# Substitutions in a nanobody designed against Skp

The target was the molecular chaperone Skp from Pseudomonadota.

Target sequence: MRSIWLGFFCLLLYGSQATAADFKVGYVQVDKLLQEAPQTAETGKKLEKEFSPRSLELDKLQKQIRDLESQLDHDRATSMTEAERRQKERQLNNSRLEFQSKQRELREDINLRKNEELALLQERINKAVQTVAESEGYDLVAYSGVAYASKRIDITDKVLKLLGKK

Starting nanobody, numbered sequentially along the chain: EVQLVESGGGLVQPGRSLTLSCAASGFTFDGYIMGWYRQAPGKQRELVAAIYGSLKDYIDSVRGRFTISRDNAKNSIYLQMNSLRPEDTALYYCARMSLFGMGLGSANYWGQGTQVTVSS

This is the structural model for those sequences.
Amino acid sequence: MRSIWLGFFCLLLYGSQATAADFKVGYVQVDKLLQEAPQTAETGKKLEKEFSPRSLELDKLQKQIRDLESQLDHDRATSMTEAERRQKERQLNNSRLEFQSKQRELREDINLRKNEELALLQERINKAVQTVAESEGYDLVAYSGVAYASKRIDITDKVLKLLGKK
Amino acid sequence: EVQLVESGGGLVQPGRSLTLSCAASGFTFDGYIMGWYRQAPGKQRELVAAIYGSLKDYIDSVRGRFTISRDNAKNSIYLQMNSLRPEDTALYYCARMSLFGMGLGSANYWGQGTQVTVSS
């Protein structure tokens, strides 16, 4: 009789201690951080400066192509020989192929550099999120797979403010 | 807040020219990809031209007729539209485009638009 009563009381106490702990859950809009962080604009300026010489080379080559196109259109009244026309058409075709090749290479190199810088920026954002979460007692911060989050749990602006402090 | 204000649209005859302007504010203008989009009645919004520093790109239907340019000192981009055709009739939007993504990316901000109507 006493043993059954003590066992039932212990199970009730143990069951009460098994109630779910409160979690403080936060939410962060990583896309907004990537778009609005001051480091994003800094990265964009760095990459533009890095690729500017190659971009200007392409602009020059495109102007040369337009000059050849104009020469082939404008010479109707003072006709070119057929040989001269074919030579300029070959030059134009070769210049177009060079432009397409160099433009593709530049885009590929820009994309590679953007991906490298994105990885660095994501690491910086993750550290800033962790700092805000720890200082405000969040147990979990979700960044994707969320159908709804209230403004009360959205820490995006706090993280963005921290990123602005450098 | 990010603000993009387009101007310079109007009604023009085929074969004429227009220059669109976009004034940007609320962000550090340098270092972002900027672009022009258009939306014709009953059609999806489409990219027309994009600029990143001196790098420029265009859709095929406007290549050679349209020129995008950028003035970082004025926080502005421009679209020079030459040899306009009736199929260029659309609402034209200035856009700030995502730095991170494939190619020149997709717009994440754009303005109210400016109407271009090409009609004989």
């Amino acid at each position: 009789m006493r043993s059954i009563w003590l066992g039932f009381f212990c199970l009730l106490l143990y069951g009460s201690q098994a109630t779910a702990a409160d979690f403080k859950v936060g939410y962060v809009q990583v896309d907004k951080l990537l778009q609005e962080a001051p480091q994003t604009a800094e990265t964009g300026k760095k990459l533009e400066k890095e690729f500017s010489p190659r971009s200007l080379e392409l602009d020059k080559l495109q102007k040369q192509i337009r000059d050849l196109e104009s020469q082939l259109d404008h010479d109707r009244a003072t006709s070119m020989t057929e040989a001269e026309r074919r030579q300029k058409e070959r030059q134009l075709n070769n210049s177009r192929l060079e432009f397409q090749s160099k433009q593709r290479e530049l885009r590929e190199d820009i994309n590679l550099r953007k991906n490298e810088e994105l990885a660095l920026l994501q690491e910086r954002i993750n550290k800033a999120v962790q700092t805000v979460a720890e200082s405000e007692g969040y147990d979990l911060v979700a960044y994707s797979g969320v159908a709804y989050a209230s403004k009360r749990i959205d820490i995006t602006d706090k993280v963005l403010k921290l990123l602005g402090k450098k | 807040e990010v603000q993009l204000v387009e101007s310079g649209g109007g009604l023009v005859q085929p074969g004429r020219s227009l220059t669109l302007s976009c004034a940007a504010s609320g962000f550090t203008f340098d270092g972002y990809i900027m672009g022009w989009y258009r939306q014709a009645p009953g059609k999806q919004r489409e990219l027309v031209a994009a600029i990143y520093g001196s790098l420029k790109d265009y859709i095929d239907s406007v290549r050679g007729r349209f020129t995008i340019s950028r003035d970082n000192a004025k926080n502005s981009i421009y679209l020079q539209m030459n040899s306009l055709r009736p199929e260029d009739t659309a609402l034209y939007y200035c856009a700030r485009m995502s730095l991170f993504g494939m190619g020149l990316g997709s717009a994440n901000y754009w303005g109210q638009g400016t109407q271009v109507t090409v009609s004989s």

All structures and binding outcomes here were computed, and none was measured.

## 1. G31E+G53N

G31E in CDR1 and G53N in CDR2 replaced two binder glycines that only grazed the target around E48. With both introduced, binding was predicted to stay about the same.

The pose shifted. Binder N53 hydrogen-bonded to target S55 and lay against D59, but E31 found no steady partner, and contacts with target Q35, E36 and A41 were lost. Gains and losses probably cancelled, and the starting design remained the incumbent.

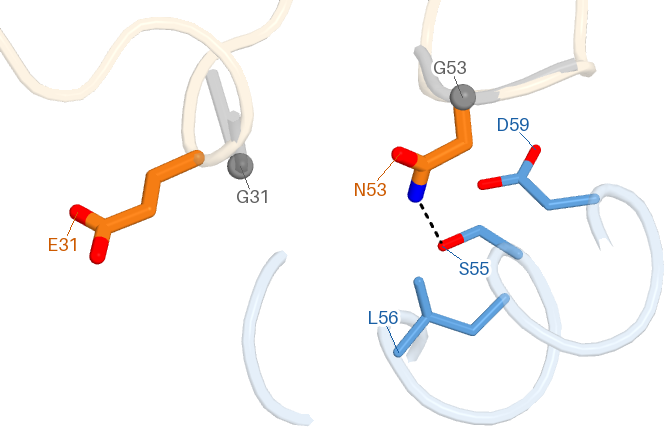
G53N and G31E with the old binder laid onto the new pose, showing old side chains in gray, new ones in orange and target S55, L56 and D59 in blue. These views use one predicted model apiece and draw its polar contacts as dashes; a bond that most other predictions lack is treated as absent in the text.

## 2. Y52R+K56A

Y52R replaced a CDR2 tyrosine that hydrogen-bonded to the backbone of target G44 and rested on E48, while K56A trimmed a lysine that brushed target D59 and Q103. The model said the pair greatly weakened the interface.

No reliable pose emerged, so contacts could not explain the result. Losing the aromatic ring was a plausible cause, though either substitution could have been responsible. Neither was kept.

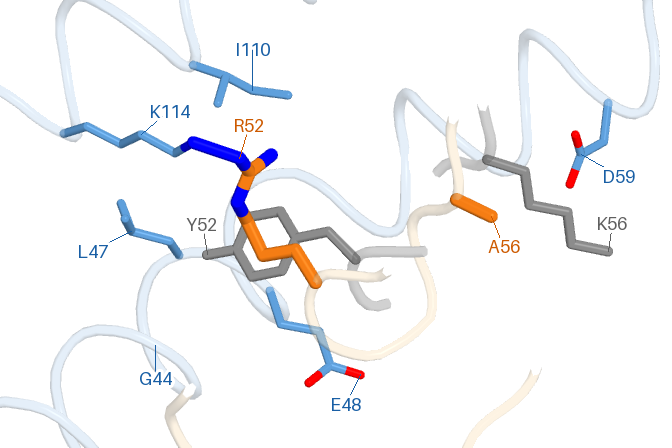
Y52R and K56A with target G44, L47, E48, D59, I110 and K114.

## 3. G31D

G31D put an acid in place of the glycine that skimmed target A41, G44, K45 and E48. In summary, the prediction was a neutral change.

Like glutamate before it, aspartate made no steady contact, suggesting that an acid had little to offer here. The pose shifted, bringing binder Y52 to target F51, S52 and S55 while giving up contacts with Q35, E36 and A41. The incumbent stood.

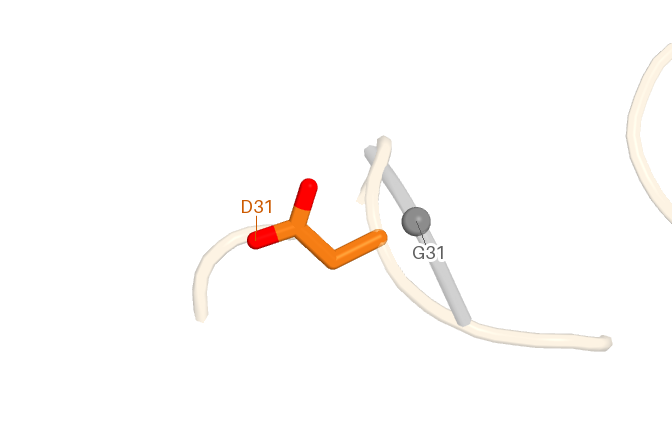
G31D with the old binder laid onto the new pose and no target residue close enough to draw.

## 4. K56A+G103T

K56A returned alongside G103T, which replaced a CDR3 glycine in light contact with target N111 and K114. According to the structural model, binding decreased sharply.

The binder could not be placed with confidence, and the variant was dropped. Branched threonine may have crowded the loop, but K56A, shared with variant 2, was also a suspect.

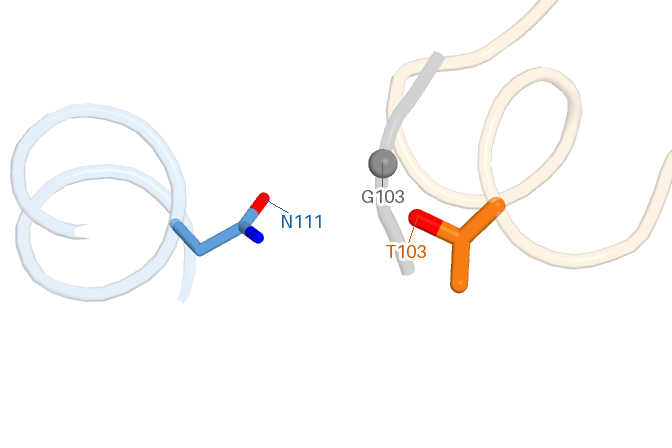
G103T near target N111, with the variant laid onto the earlier design's pose.

## 5. D30G+F100Y

D30G removed a CDR1 side chain resting on target K45, and F100Y added a hydroxyl to the CDR3 ring that sat against target K114, L118 and L121. In this variant, the predicted interaction was strengthened.

Binder Y100 kept both leucine contacts and reached target T40 and E117. Tyrosine plausibly suited a hydrophobic patch with a polar rim. Binder G30 made little contact, but the backbone of neighbouring G31 gained a hydrogen bond to target E48, so either substitution could have helped. Both entered the new incumbent.

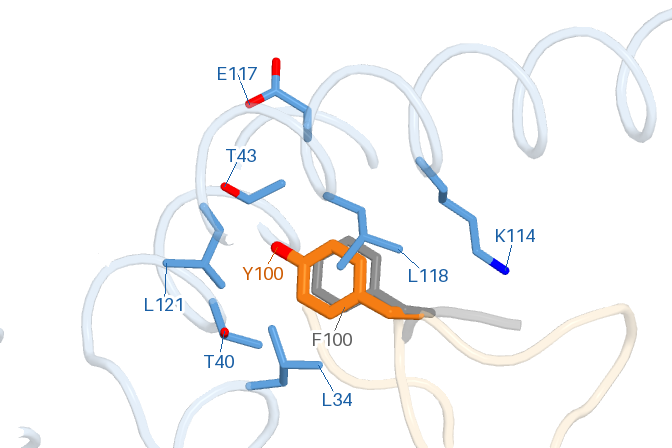
F100Y with target L34, T40, T43, K114, E117, L118 and L121.

## 6. Y52N+R96L

Y52N replaced the tyrosine now hydrogen-bonded to the backbones of target G44 and E48, and R96L replaced a CDR3 arginine salt-bridged to target E36. With these introduced, binding was predicted to weaken.

In a shifted pose, binder N52 kept the bond to target G44 but lost its hold on E48, and binder L96 only grazed target Q35. New contacts from binder S54 and L55 apparently did not make up for the missing ring, the missing salt bridge or both. The incumbent was retained.

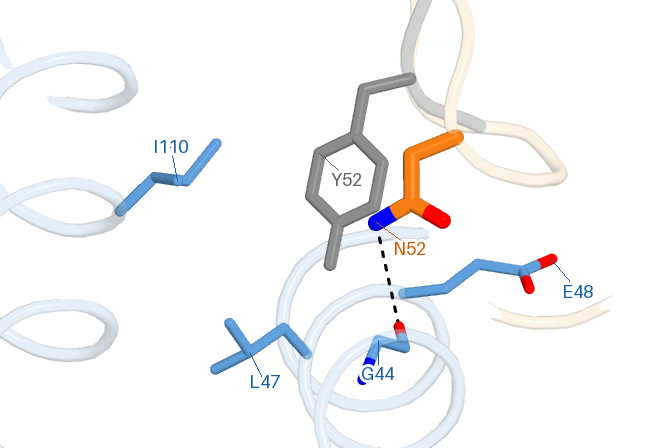
Y52N with target G44, L47, E48 and I110.

## 7. S54R

S54R lengthened a small CDR2 residue that lay against target S55. The model said this strengthened the interface.

Arginine kept that contact, extended to target L56 and formed a salt bridge with D59. Its reach and positive charge likely suited this acidic spot on the helix. S54R joined the incumbent.

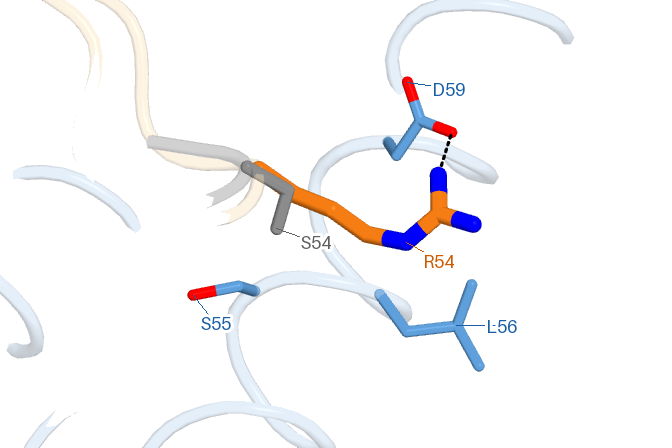
S54R with target S55, L56 and D59.

## 8. Y100T

Y100T shrank the ring nestled against target T40, L118 and L121. The computed result amounted to a large setback.

Threonine touched only target L34. Next door, binder L99 lost its packing with target T43 and G44 and its backbone bond to K114, although binder G101 gained one to that lysine. The ring seemed both to cover the leucine patch and to position the loop, and Y100 stayed.

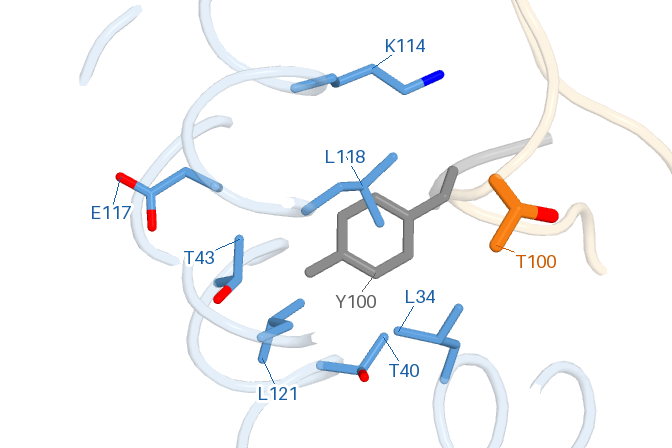
Y100T with target L34, T40, T43, K114, E117, L118 and L121.

## 9. R54M+L55D+M102T

R54M replaced the arginine paired with target D59, L55D changed a leucine loosely facing target S55, L58, L106 and I110, and M102T altered a CDR3 residue without a steady partner. According to the structural model, the combination greatly decreased binding.

There was no trustworthy pose to inspect. Removing a positive charge while placing an acid beside hydrophobic residues looked unfavorable, but the effects could not be separated. All three were discarded.

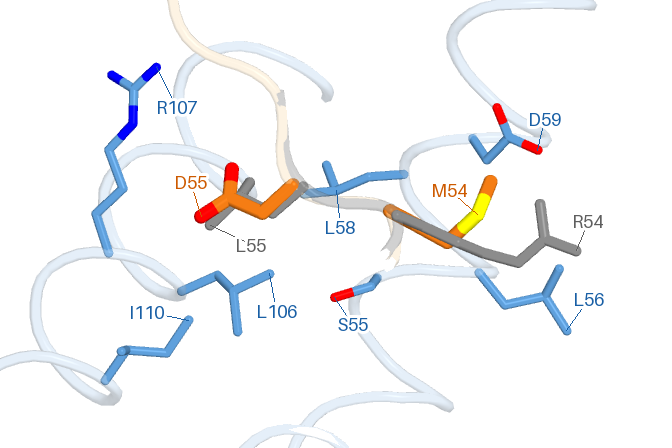
R54M and L55D laid onto the earlier design's pose, with target S55, L56, L58, D59, L106, R107 and I110.

## 10. R54Y+L99Y

R54Y replaced the same arginine, and L99Y enlarged a CDR3 leucine seated against target T40, T43, G44 and K114. In this variant, the modelled interaction was much weaker.

Binder Y54 still lay along target S55 and L56, without the salt bridge. Binder Y99 added target L47 and a hydrogen bond to the G44 backbone, but lost its own backbone bond to K114. The lost charge or a poorer fit of CDR3 may have outweighed the additions, and the incumbent held.

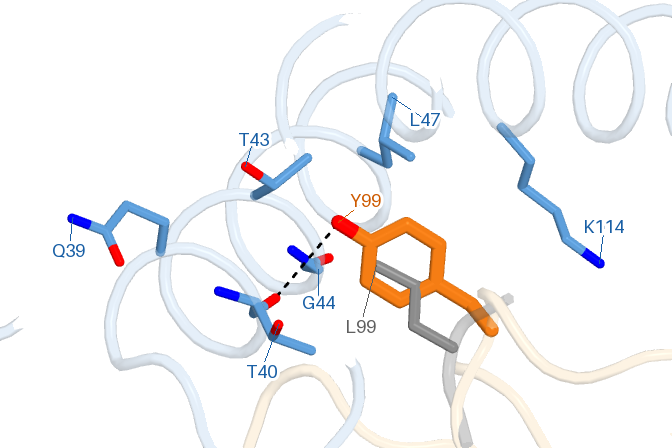
L99Y with target Q39, T40, T43, G44, L47 and K114.

## 11. Y100N

Y100N put a small amide where the ring covered target T40, L118 and L121. Once it was introduced, binding was predicted to weaken greatly.

Asparagine retained only target L118, and binder L99 lost contact with target G44. Together with Y100T, this suggested that a small polar group could not stand in for a broad aromatic surface. Tyrosine was kept.

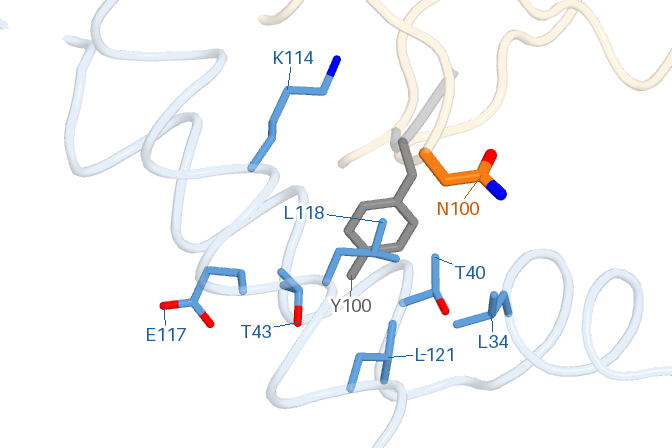
Y100N with target L34, T40, T43, K114, E117, L118 and L121.

## 12. Y32Q+L55Y+D57E

Y32Q replaced a CDR1 ring resting on target A41. In CDR2, L55Y enlarged the leucine that scarcely reached target L58, L106 and I110, and D57E lengthened the acid paired with target R107. The model said the trio strengthened the interface.

Binder Y55 settled against target L58, Q103, L106 and I110, while binder E57 preserved the salt bridge and Q32 only brushed target Q35. Elsewhere, binder K56 gained a salt bridge to target D59, and binder R54 left target S55. Better filling of the largely hydrophobic patch was a likely reason, although no variant isolated L55Y. All three passed into the incumbent.

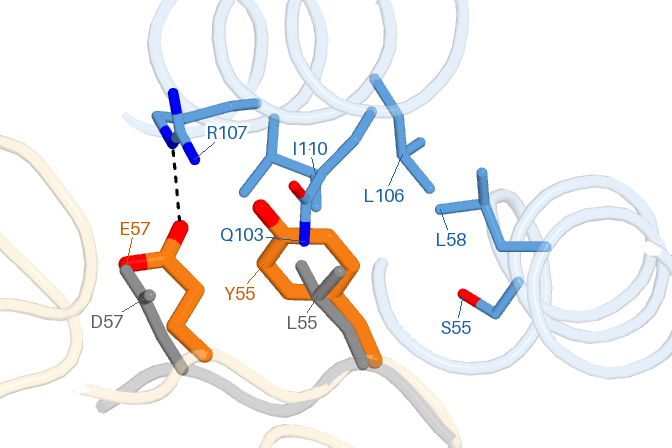
L55Y and D57E with target S55, L58, Q103, L106, R107 and I110.

## 13. G31Q+Y55R+S98G

G31Q changed the glycine whose backbone bonded to target E48, Y55R replaced the newly seated ring, and S98G removed a CDR3 side chain that grazed target Q35. The predicted verdict was a major setback.

The model gave no dependable pose, leaving the cause open. Arginine may have been a poor match for the hydrophobic patch, especially near positively charged target R107. Nothing was carried forward.

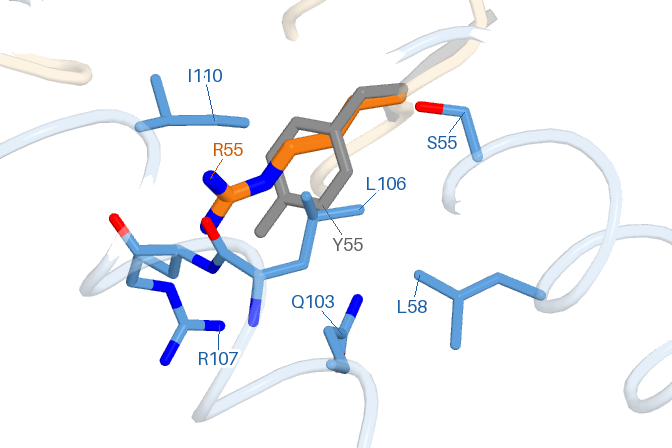
Y55R laid onto the earlier design's pose, with target S55, L58, Q103, L106, R107 and I110.

## 14. K56T+G103L

K56T replaced the lysine now paired with target D59, and G103L added bulk where the binder backbone hydrogen-bonded to target N111 and K114. According to the structural model, binding fell steeply.

Again the binder's placement was uncertain. Leucine may have blocked the backbone's close approach, and threonine could not supply the lysine's charge. The incumbent was unchanged.

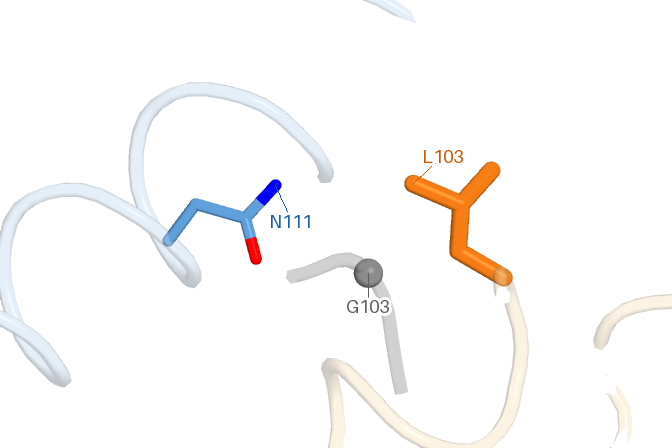
G103L near target N111, with the variant laid onto the earlier design's pose.

## 15. Y52F

Y52F removed the hydroxyl from the tyrosine that bonded to the backbones of target G44 and E48 and leaned on G44, L47 and E48. In this variant, the predicted interaction was essentially preserved.

The hydrogen bonds vanished, but phenylalanine kept the packing and added target I110. This suggested that the ring mattered more than the hydroxyl, or that the extra packing compensated. The incumbent kept Y52.

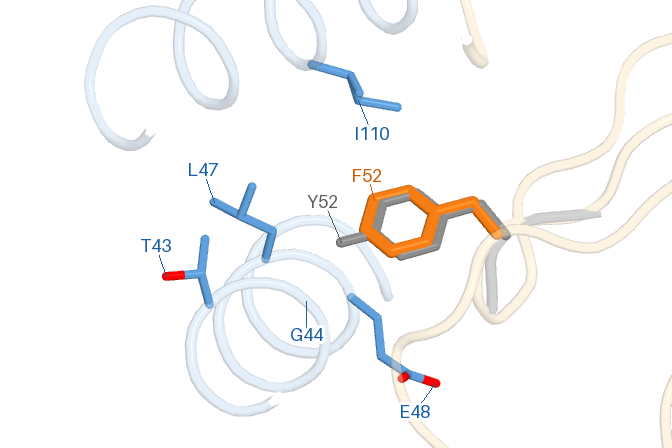
Y52F with target T43, G44, L47, E48 and I110.

## 16. K56L+G101E+G103S

K56L replaced the partner of target D59. G101E and G103S added side chains to CDR3 glycines whose backbones bonded to target K114 and, for the latter, N111. With all three introduced, binding was expected to weaken.

Binder L56 traded the salt bridge for a backbone bond to target Q103. Binder E101 kept its backbone bond, whereas S103 had no steady contact. Positions 56 and 103 were therefore the likelier sources of the loss, and the variant was set aside.

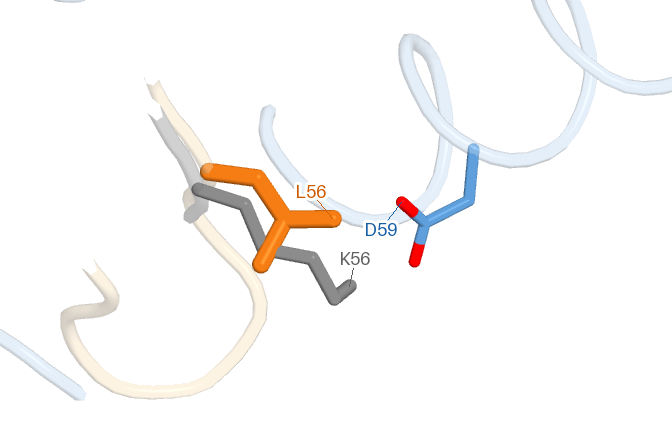
K56L with target D59.

## What the predictions favored against Skp

The best design was variant 12, which carried D30G+Y32Q+S54R+L55Y+D57E+F100Y and was predicted to bind far better than the start.

Final sequence: EVQLVESGGGLVQPGRSLTLSCAASGFTFGGQIMGWYRQAPGKQRELVAAIYGRYKEYIDSVRGRFTISRDNAKNSIYLQMNSLRPEDTALYYCARMSLYGMGLGSANYWGQGTQVTVSS

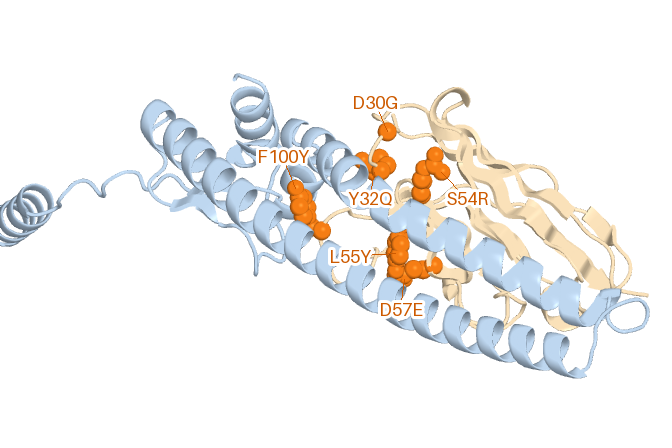
The final complex, with the target in pale blue, the binder in pale orange and side chains that differ from the start as orange spheres.

The predictions favored aromatic rings at three binder positions along the target helices. Tyrosine or phenylalanine at 52 covered target G44, L47 and E48. Tyrosine at 55 met target L58, L106 and I110, and tyrosine at 100 lay on target T40, L118 and L121. Position 100 had the clearest evidence, since both small polar replacements were very costly on their own.

Around the rings, the model favored complementary charges in CDR2: an acid at 57 for target R107, and basic residues at 54 and 56 near target D59. S54R helped by itself, although binder K56 held that salt bridge in the final complex. In CDR3, the favored arrangement kept leucine at 99 and glycine at 103, with the backbone bonding to target N111 and K114.

Beyond shrinking position 100, the predictions argued against losing the ring at 52, charging 55, removing the lysine at 56, or enlarging 99 or 103. Those warnings were less certain, because each came from variants with several substitutions.